# Fitting a minibinder to a DUF721 domain

The site on this DUF721 domain-containing protein from Bacteroidales poses a problem of mixed chemistry. Exposed leucines, isoleucines and phenylalanines lie along its helices, with glutamates beside them in one place and a histidine and two arginines in another. A binder has to cover the nonpolar surface while accommodating charges of both signs.

Target sequence: MKRFNTEGISDILGKFLREEGLEIPLLEHRALRAWPEVMGQAIARYTSDLRIRNGILYVKVSSAPLRQNLQMAHKSIADKINNHVGSHVLTDVRMV

Starting design, a helical minibinder of 65 residues: MTSEEIARRMATIIVNELGDNLPFLERVLRSLVAWAERQSPRLGELAKKAVPIAIREYAARKAAQ

Here is the predicted structure of the unmutated complex.
């Protein structure tokens, strides 16, 4: 194996992710992890059941006033998560 | 670099990216071994060594939380 230095290992793993179609699932996983980082602990406490379908993040919000406020900011929240991940993962966020 | 060192670095990179979801980590690790074996016997052996290291690193990180 001629490329087992640090750069070679990363290149091999990158090729693996691309060839196995795992890049998008990985980005979605990162977006889900970003939620408490982006929104903060206070909001995260009222949110659950996070899942992504077709580029849309669905979030269950247990407080009706909070749900309405977050819904009004859905595009801004999507942008913040995408910036945190460094890629355009989400097209929208929907509070349920 | 030794095979053990290479396997450990592969495992660390994978756990850094995926370490909060064990079922997803296990799916990725199985895919990595199968893919690596298709590339070469050497890469397959390295991927197989990386699997238990990644699972141990995941478990250690969860225990520290």
């Amino acid at each position: 194996m001629k490329r087992f230095n640090t750069e070679g290992i990363s290149d091999i793993l990158g090729k693996f992710l691309r060839e196995e179609g795992l890049e998008i699932p990985l980005l979605e996983h990162r977006a889900l992890r970003a939620w408490p980082e982006v929104m903060g602990q206070a909001i995260a406490r009222y949110t659950s059941d996070l899942r992504i379908r077709n580029g849309i993040l669905y979030v269950k919000v247990s407080s009706a006033p909070l749900r309405q406020n977050l819904q009004m900011a859905h595009k801004s929240i999507a942008d913040k998560i995408n910036n945190h991940v460094g890629s355009h993962v989400l097209t929208d966020v929907r509070m349920v | 670099m030794t095979s053990e060192e290479i396997a450990r670095r592969m495992a660390t990179i994978i756990v850094n990216e995926l370490g909060d979801n064990l079922p997803f980590l296990e799916r990725v690790l199985r895919s990595l071994v199968a893919w690596a074996e298709r590339q070469s016997p050497r890469l397959g052996e390295l991927a197989k060594k990386a699997v238990p290291i990644a699972i141990r690193e995941y478990a250690a990180r969860k225990a520290a939380q």

All structures here are predicted, and each effect comes from comparing how the modelled interfaces score, so nothing is measured. Each candidate carries mutations in the binder and is judged against the incumbent, the best design so far.

## Helix 1 and its partners

The first candidate makes E17N and L18I. Binder Glu17 forms a salt bridge with target Arg30, and both old residues rest on target Leu26. The prediction is essentially unchanged, and the starting design stays the incumbent. Asn17 only grazes the target, while Ile18 keeps Leu26 and adds target His29. Either the salt bridge is dispensable here or the added packing offsets its loss.

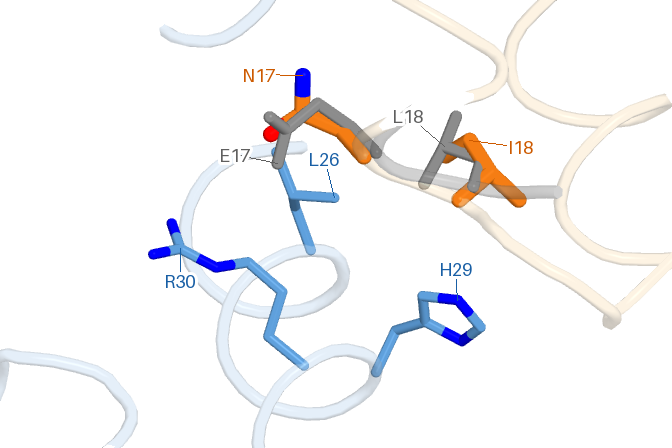
E17N and L18I beside target Leu26, His29 and Arg30, with old side chains in gray, new ones in orange and target residues in blue. Dashes in these pictures mark polar contacts in a single prediction; the description keeps to bonds found in a majority of the models.

I6F and L18N replace binder Ile6, which lies against target Phe4 and Ile9, and Leu18, which meets target Leu26. This candidate is inferior by the score. Phe6 keeps the same partners, but Asn18 hardly reaches Leu26, and binder Leu32 loses target Leu13 as Met10 picks it up. A polar amide probably covers leucine poorly, though the bulkier ring may also contribute.

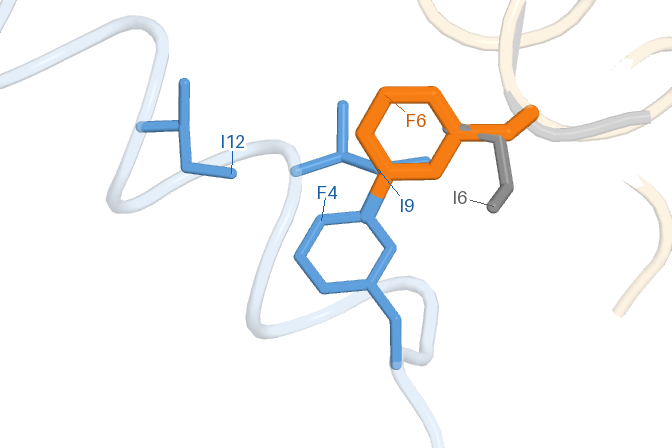
I6F with target Phe4, Ile9 and Ile12.

## Helix 2 and the turn beyond it

Next come W35R and Q39R. Binder Trp35 spreads across target Ile12, Lys15, Phe16, Glu19 and Glu20 and hydrogen-bonds to Glu19, while Gln39 just brushes Lys15 and Glu19. The predicted loss is large, and the complex can no longer be placed reliably. Arginine might complement the glutamates, but it is probably a poor substitute for a broad indole over nonpolar surface.

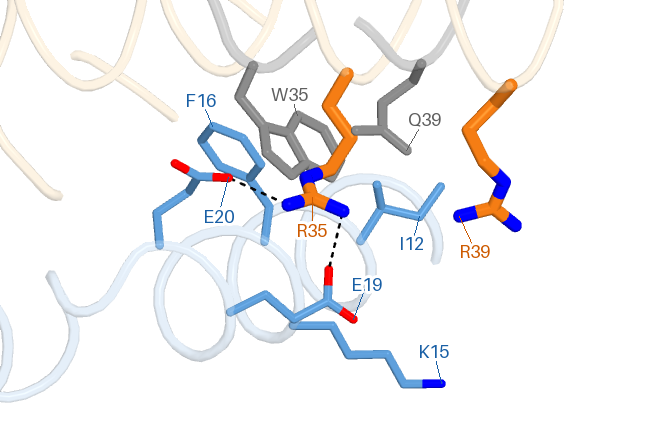
W35R and Q39R near target Ile12, Lys15, Phe16, Glu19 and Glu20.

R27T and K49E alter binder Arg27, which skims target Leu22, and Lys49, which has no consistent partner. The pair is predicted to impair binding. Neither new residue holds a contact, so the interface explains little. The binder becomes more negative, which could matter against a target rich in basic residues.

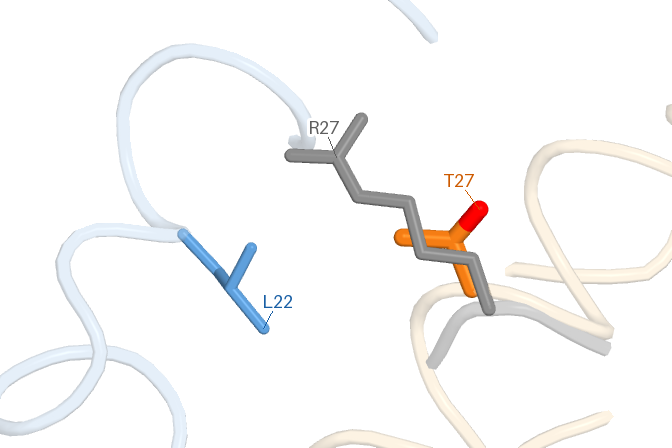
R27T near target Leu22.

With N16Q and L32V, the candidate changes binder Asn16, at the fringe of target Arg33, and Leu32, which sits on target Leu13 and Phe16. It comes out behind in the prediction, with no dependable binding arrangement. Valine is shorter and less favorable in a helix, so it may fail to fill the space that leucine occupies.

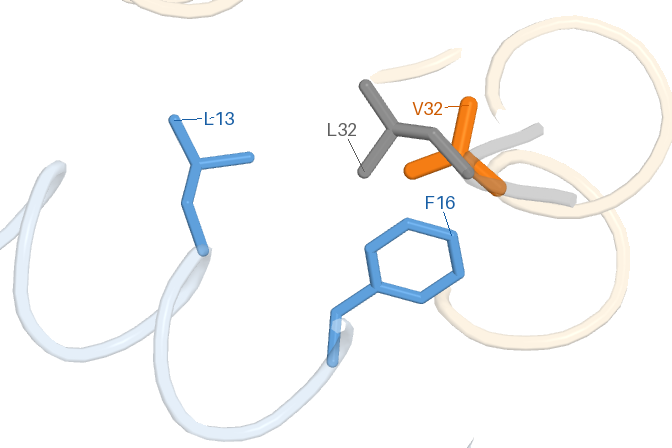
L32V opposite target Leu13 and Phe16.

S40D and G44A act on binder Ser40, a loop residue in slight contact with target Met1, and Gly44, which makes no steady contact from helix 3. The result is a predicted gain, and both mutations enter the incumbent. Asp40 now lies against Met1, and distant binder Glu17 adds a backbone hydrogen bond to target Arg33. Ala44 stays clear of the target. The benefit may be internal, since aspartate can cap a helix and alanine favors helices more than glycine does.

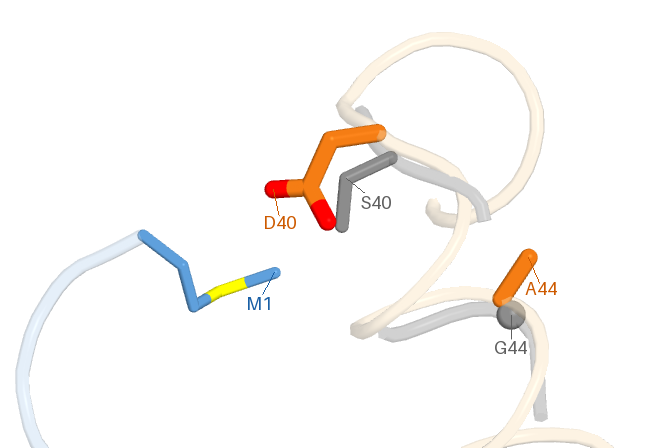
S40D and G44A with target Met1.

## Around the central nonpolar patch

The next candidate combines I13V and E17K. Binder Ile13 covers target Leu13, and Glu17 engages target Leu26, Arg30 and Arg33. It falls far behind in the prediction, and its placement is uncertain. Lysine brings positive charge toward two arginines while valine trims the nonpolar cover, and either could be responsible.

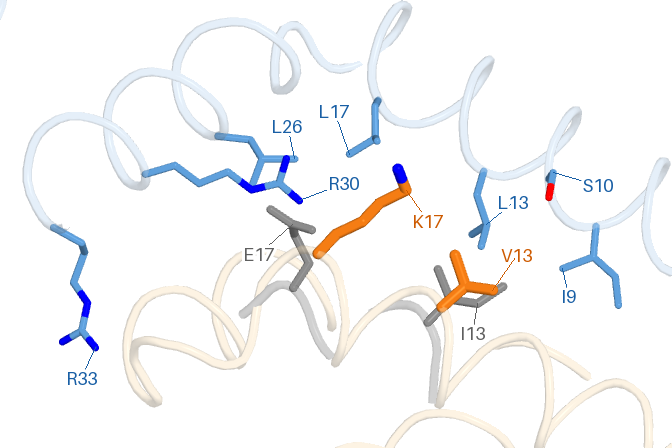
E17K and I13V among target Ile9, Leu13, Leu26, Arg30 and Arg33.

R9A and L32R remove binder Arg9, which hydrogen-bonds to target Thr6 and leans on Ile9, and Leu32, the partner of target Leu13 and Phe16. Together they are expected to hurt badly. The binder adopts a different pose, in which neither new residue holds the target. The cost of burying a charge at position 32 is a plausible cause, compounded by the lost hydrogen bond.

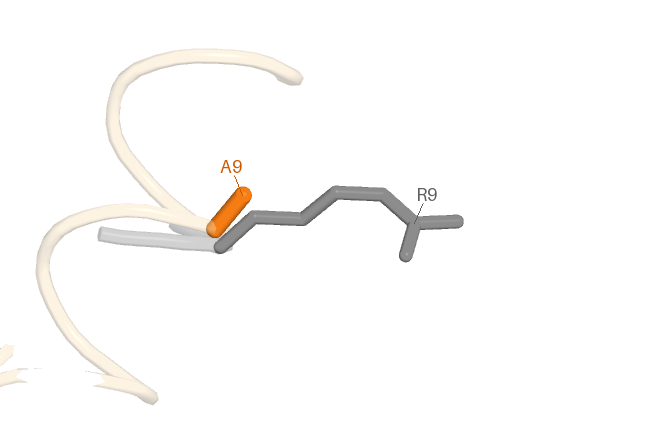
R9A, with the old binder laid onto the new pose and no target residue close enough to draw.

I6V and Q39S shorten binder Ile6, against target Phe4 and Ile9, and Gln39, at the margin of target Lys15 and Glu19. This candidate is superior by the score and becomes the incumbent. Val6 keeps both partners, Ser39 has none, and binder Arg42 lets go of Phe4. These contacts do not explain the gain, but they suggest that a small branched side chain suffices at position 6.

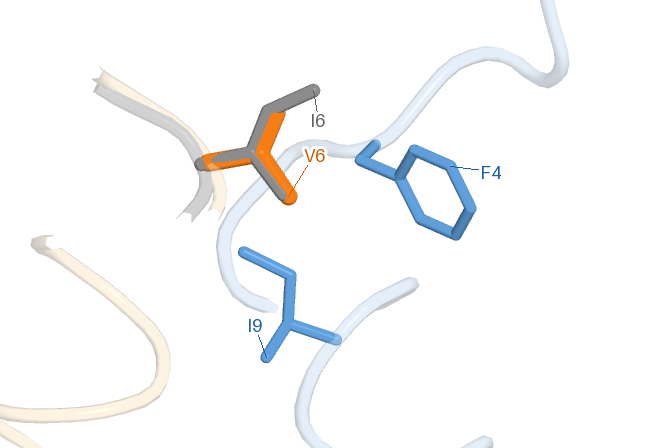
I6V beside target Phe4 and Ile9.

L18H comes next, paired with L32V. In the incumbent, binder Leu18 rests on target His29 and Leu32 on target Phe16. A large predicted loss follows, with no trustworthy pose. Both candidates carrying Val32 have now lost their footing, which points toward a need for leucine's reach, although a polar ring at position 18 may add to the damage.

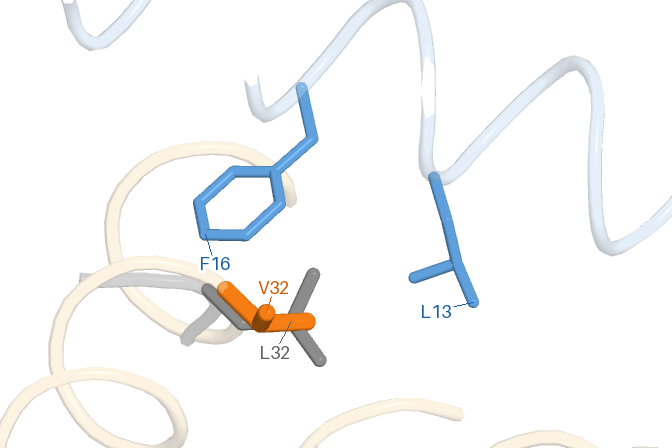
L32V with target Leu13 and Phe16, the variant laid onto the earlier design's pose.

N21F and W35Y put new rings in place of binder Asn21, which touches target His29, and Trp35, which spans target Ile12, Lys15, Phe16 and Glu20 and hydrogen-bonds to Glu19. The pair is predicted to impair binding severely, and the docking becomes unreliable. Tyrosine may not reproduce the indole's area and hydrogen-bond geometry, or phenylalanine may disturb the loop.

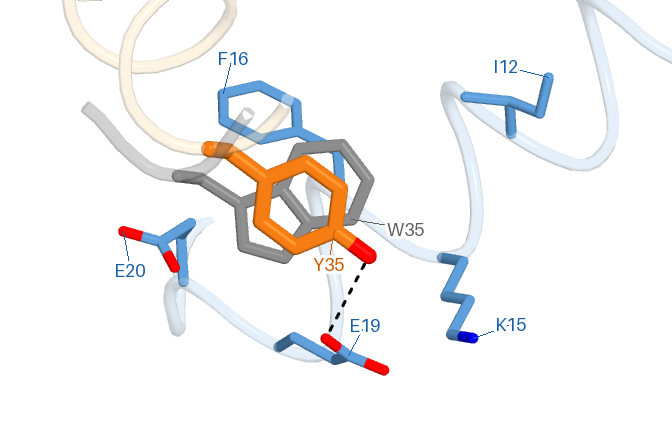
W35Y facing target Ile12, Lys15, Phe16, Glu19 and Glu20.

## The basic patch and its neighbors

Another candidate joins R9A to F24Y. Binder Arg9 contacts target Thr6 and Ile9, while Phe24 lies across target Pro25, Leu26 and His29. By the score it is far inferior. Ala9 and Tyr24 make only glancing contacts. Binder Glu17 also slips off Leu26 and Asn21 off His29, although Asp20 gains packing against target Arg33. The added hydroxyl may fit poorly on this largely nonpolar spot, but the missing arginine confounds that reading.

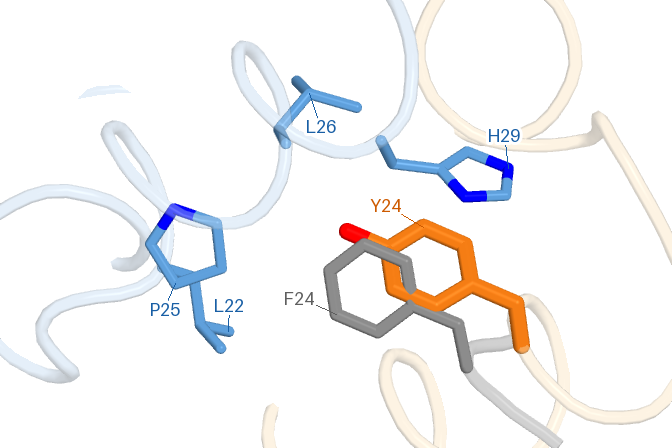
F24Y near target Leu22, Pro25, Leu26 and His29.

D20E and S31A change binder Asp20, which hydrogen-bonds to target His29 and pairs with Arg33, and Ser31, which abuts target Phe16. The candidate comes out far behind in the prediction. Ala31 retains Phe16, but Glu20 merely rests on His29. Binder Glu17 loses target Leu26 and its backbone bond to Arg33, and Met10 leaves target Leu13, while Leu18 picks up Leu26. One extra methylene seems enough to upset the polar network.

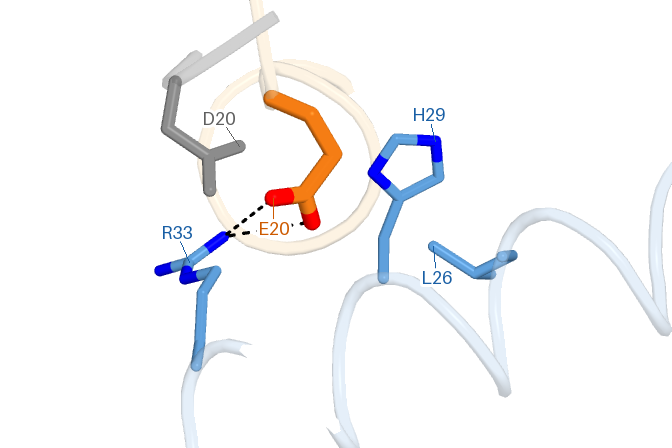
D20E with target Leu26, His29 and Arg33, the old binder laid onto the new pose.

R9A is then tried with E17R. Binder Arg9 holds target Thr6 and Ile9, and Glu17 rests on target Leu26 while forming salt bridges to Arg30 and Arg33. The predicted loss is large. Both new residues only skirt the target, and binder Asp20 loses its salt bridge to Arg33. As with Lys17, charge repulsion is a likely factor. Every candidate carrying Ala9 has also fared badly, though none isolates it.

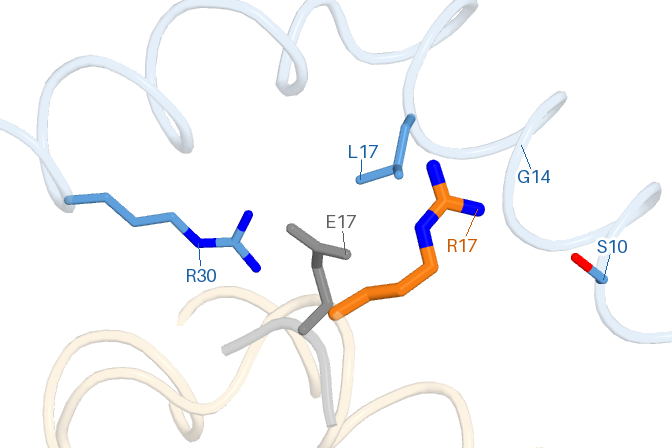
E17R near target Ser10, Gly14, Leu17 and Arg30, the old binder laid onto the new pose.

D20E appears with L46M, replacing binder Asp20, the partner of target His29 and Arg33, and Leu46, which meets target Phe4. This combination is expected to hurt greatly. Met46 keeps Phe4, and Glu20 forms salt bridges with target Arg30 and Arg33. However, the hydrogen bond from position 20 to His29 disappears, as do binder Glu17's salt bridge and backbone bond to Arg33. Both Glu20 candidates weaken Glu17's hold, suggesting that the longer acid disrupts its neighbor.

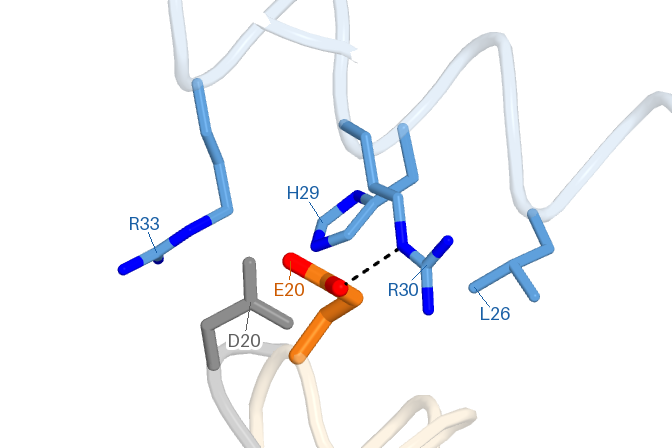
D20E with target Leu26, His29, Arg30 and Arg33, the old binder laid onto the new pose.

## Along the rim of the interface

I13F and R42G affect binder Ile13, on target Leu13, and Arg42, which scarcely reaches target Met1. They are predicted to impair binding sharply, leaving the binder's position in doubt. Phenylalanine may crowd a spot suited to isoleucine, and glycine may loosen the start of helix 3.

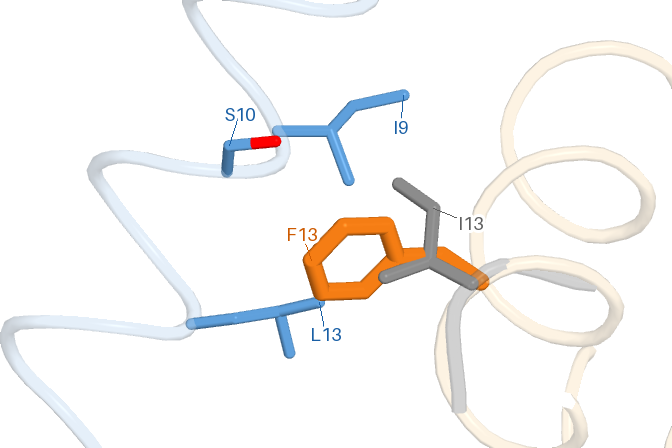
I13F near target Ile9, Ser10 and Leu13, the variant laid onto the earlier design's pose.

F24L and R38K replace binder Phe24, over target Pro25, Leu26 and His29, and Arg38, which forms a salt bridge with target Glu20. The candidate comes out ahead in the prediction and takes over as the incumbent. Leu24 keeps Pro25 and His29, Lys38 preserves the salt bridge, and binder Arg27 settles against target Leu22. A smaller nonpolar side chain may let helix 2 sit more snugly, but the two mutations cannot be separated.

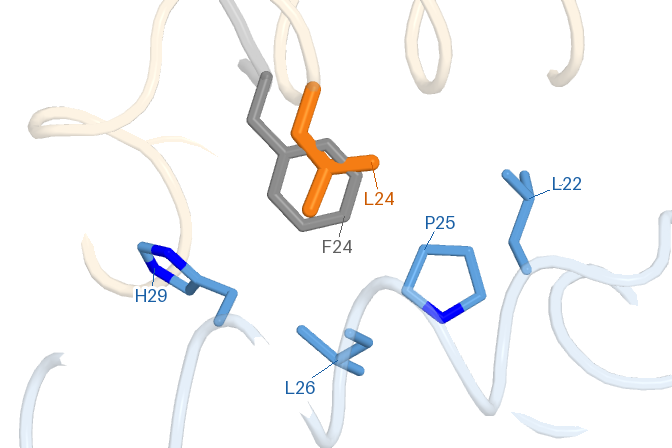
F24L beside target Leu22, Pro25, Leu26 and His29.

M1V and D40F change binder Met1, which lies on target Asn5, and Asp40, now without a steady partner. The outcome is a predicted loss. Val1 only brushes target Phe4, whereas Phe40 reaches target Ile12 and binder Ile13 adds target Ile9. The new packing may not repay the loss of the Asn5 contact or of a possible helix cap.

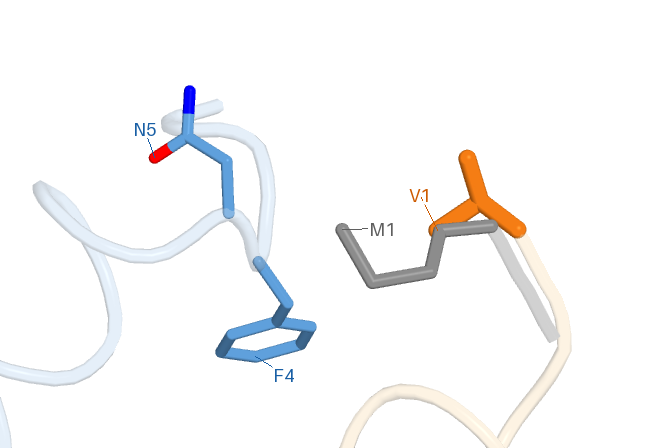
M1V near target Phe4 and Asn5.

E17D and R27T shorten binder Glu17, which lies along target Leu26 and Arg30 and bonds to His29, Arg30 and Arg33, and Arg27, which rests on target Leu22. The candidate is markedly inferior by the score. Asp17 keeps the salt bridges and backbone hydrogen bonds but loses the packing, though binder Leu18 regains Leu26. Thr27 hardly meets Leu22. Because Asn17 is tolerated in an earlier design and both Thr27 candidates fall behind, position 27 may bear much of the cost.

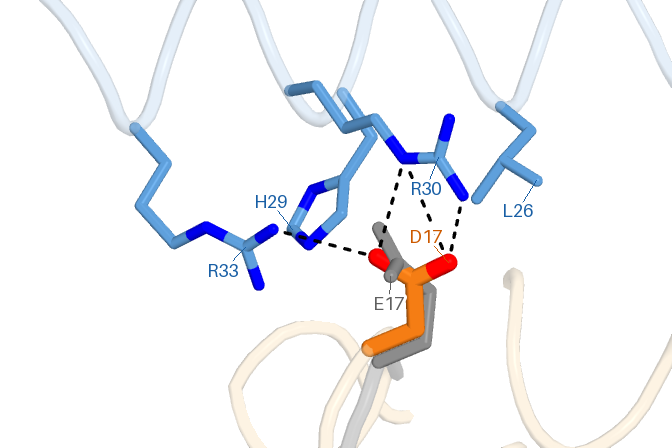
E17D with target Leu26, His29, Arg30 and Arg33.

## What the target asks of a binder

The best design overall carries I6V, F24L, R38K, Q39S, S40D and G44A. It is far superior to the start by the score, and its interface is predicted with confidence.

Final design: MTSEEVARRMATIIVNELGDNLPLLERVLRSLVAWAEKSDPRLAELAKKAVPIAIREYAARKAAQ

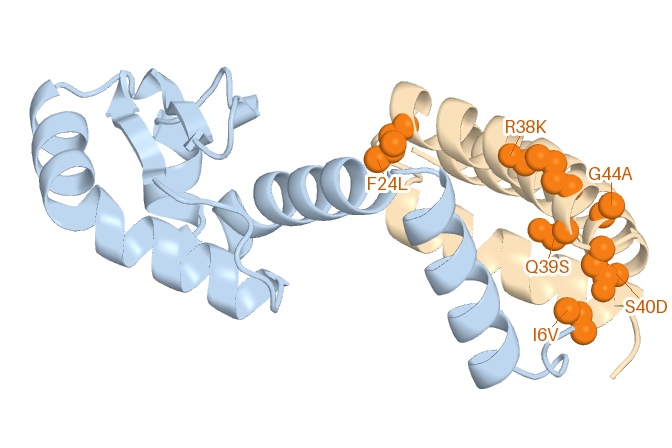
The whole final complex, with the target in pale blue, the binder in pale orange and side chains that differ from the start as orange spheres.

Mutations come in pairs throughout, so preferences at single positions remain inferences. The predictions favor a closely fitted nonpolar center: binder Met10, Ile13 and Ile14 on target Leu13, binder Val28 and Leu32 on target Phe16, and binder Trp35 spanning target Ile12 to Glu20 with a hydrogen bond to Glu19. Compact aliphatic residues suit binder position 6, against target Phe4 and Ile9, and positions 18 and 24, near target His29.

Around that center, they favor binder Glu17 facing target Arg30 and Arg33, with the shorter Asp20 bonding to target His29. Binder Arg9 belongs by target Thr6, Arg27 along target Leu22, and a positive side chain at position 38 opposite target Glu20. Asp40 and Ala44 may support the binder's own fold.

The predictions disfavor positive charge at binder positions 17 and 32, polar residues at 18, resizing Ile13, shortening Arg9, Arg27 or Leu32, lengthening Asp20 and replacing Trp35. At this site, keeping a residue's charge or adding a contact does not by itself secure better predicted binding.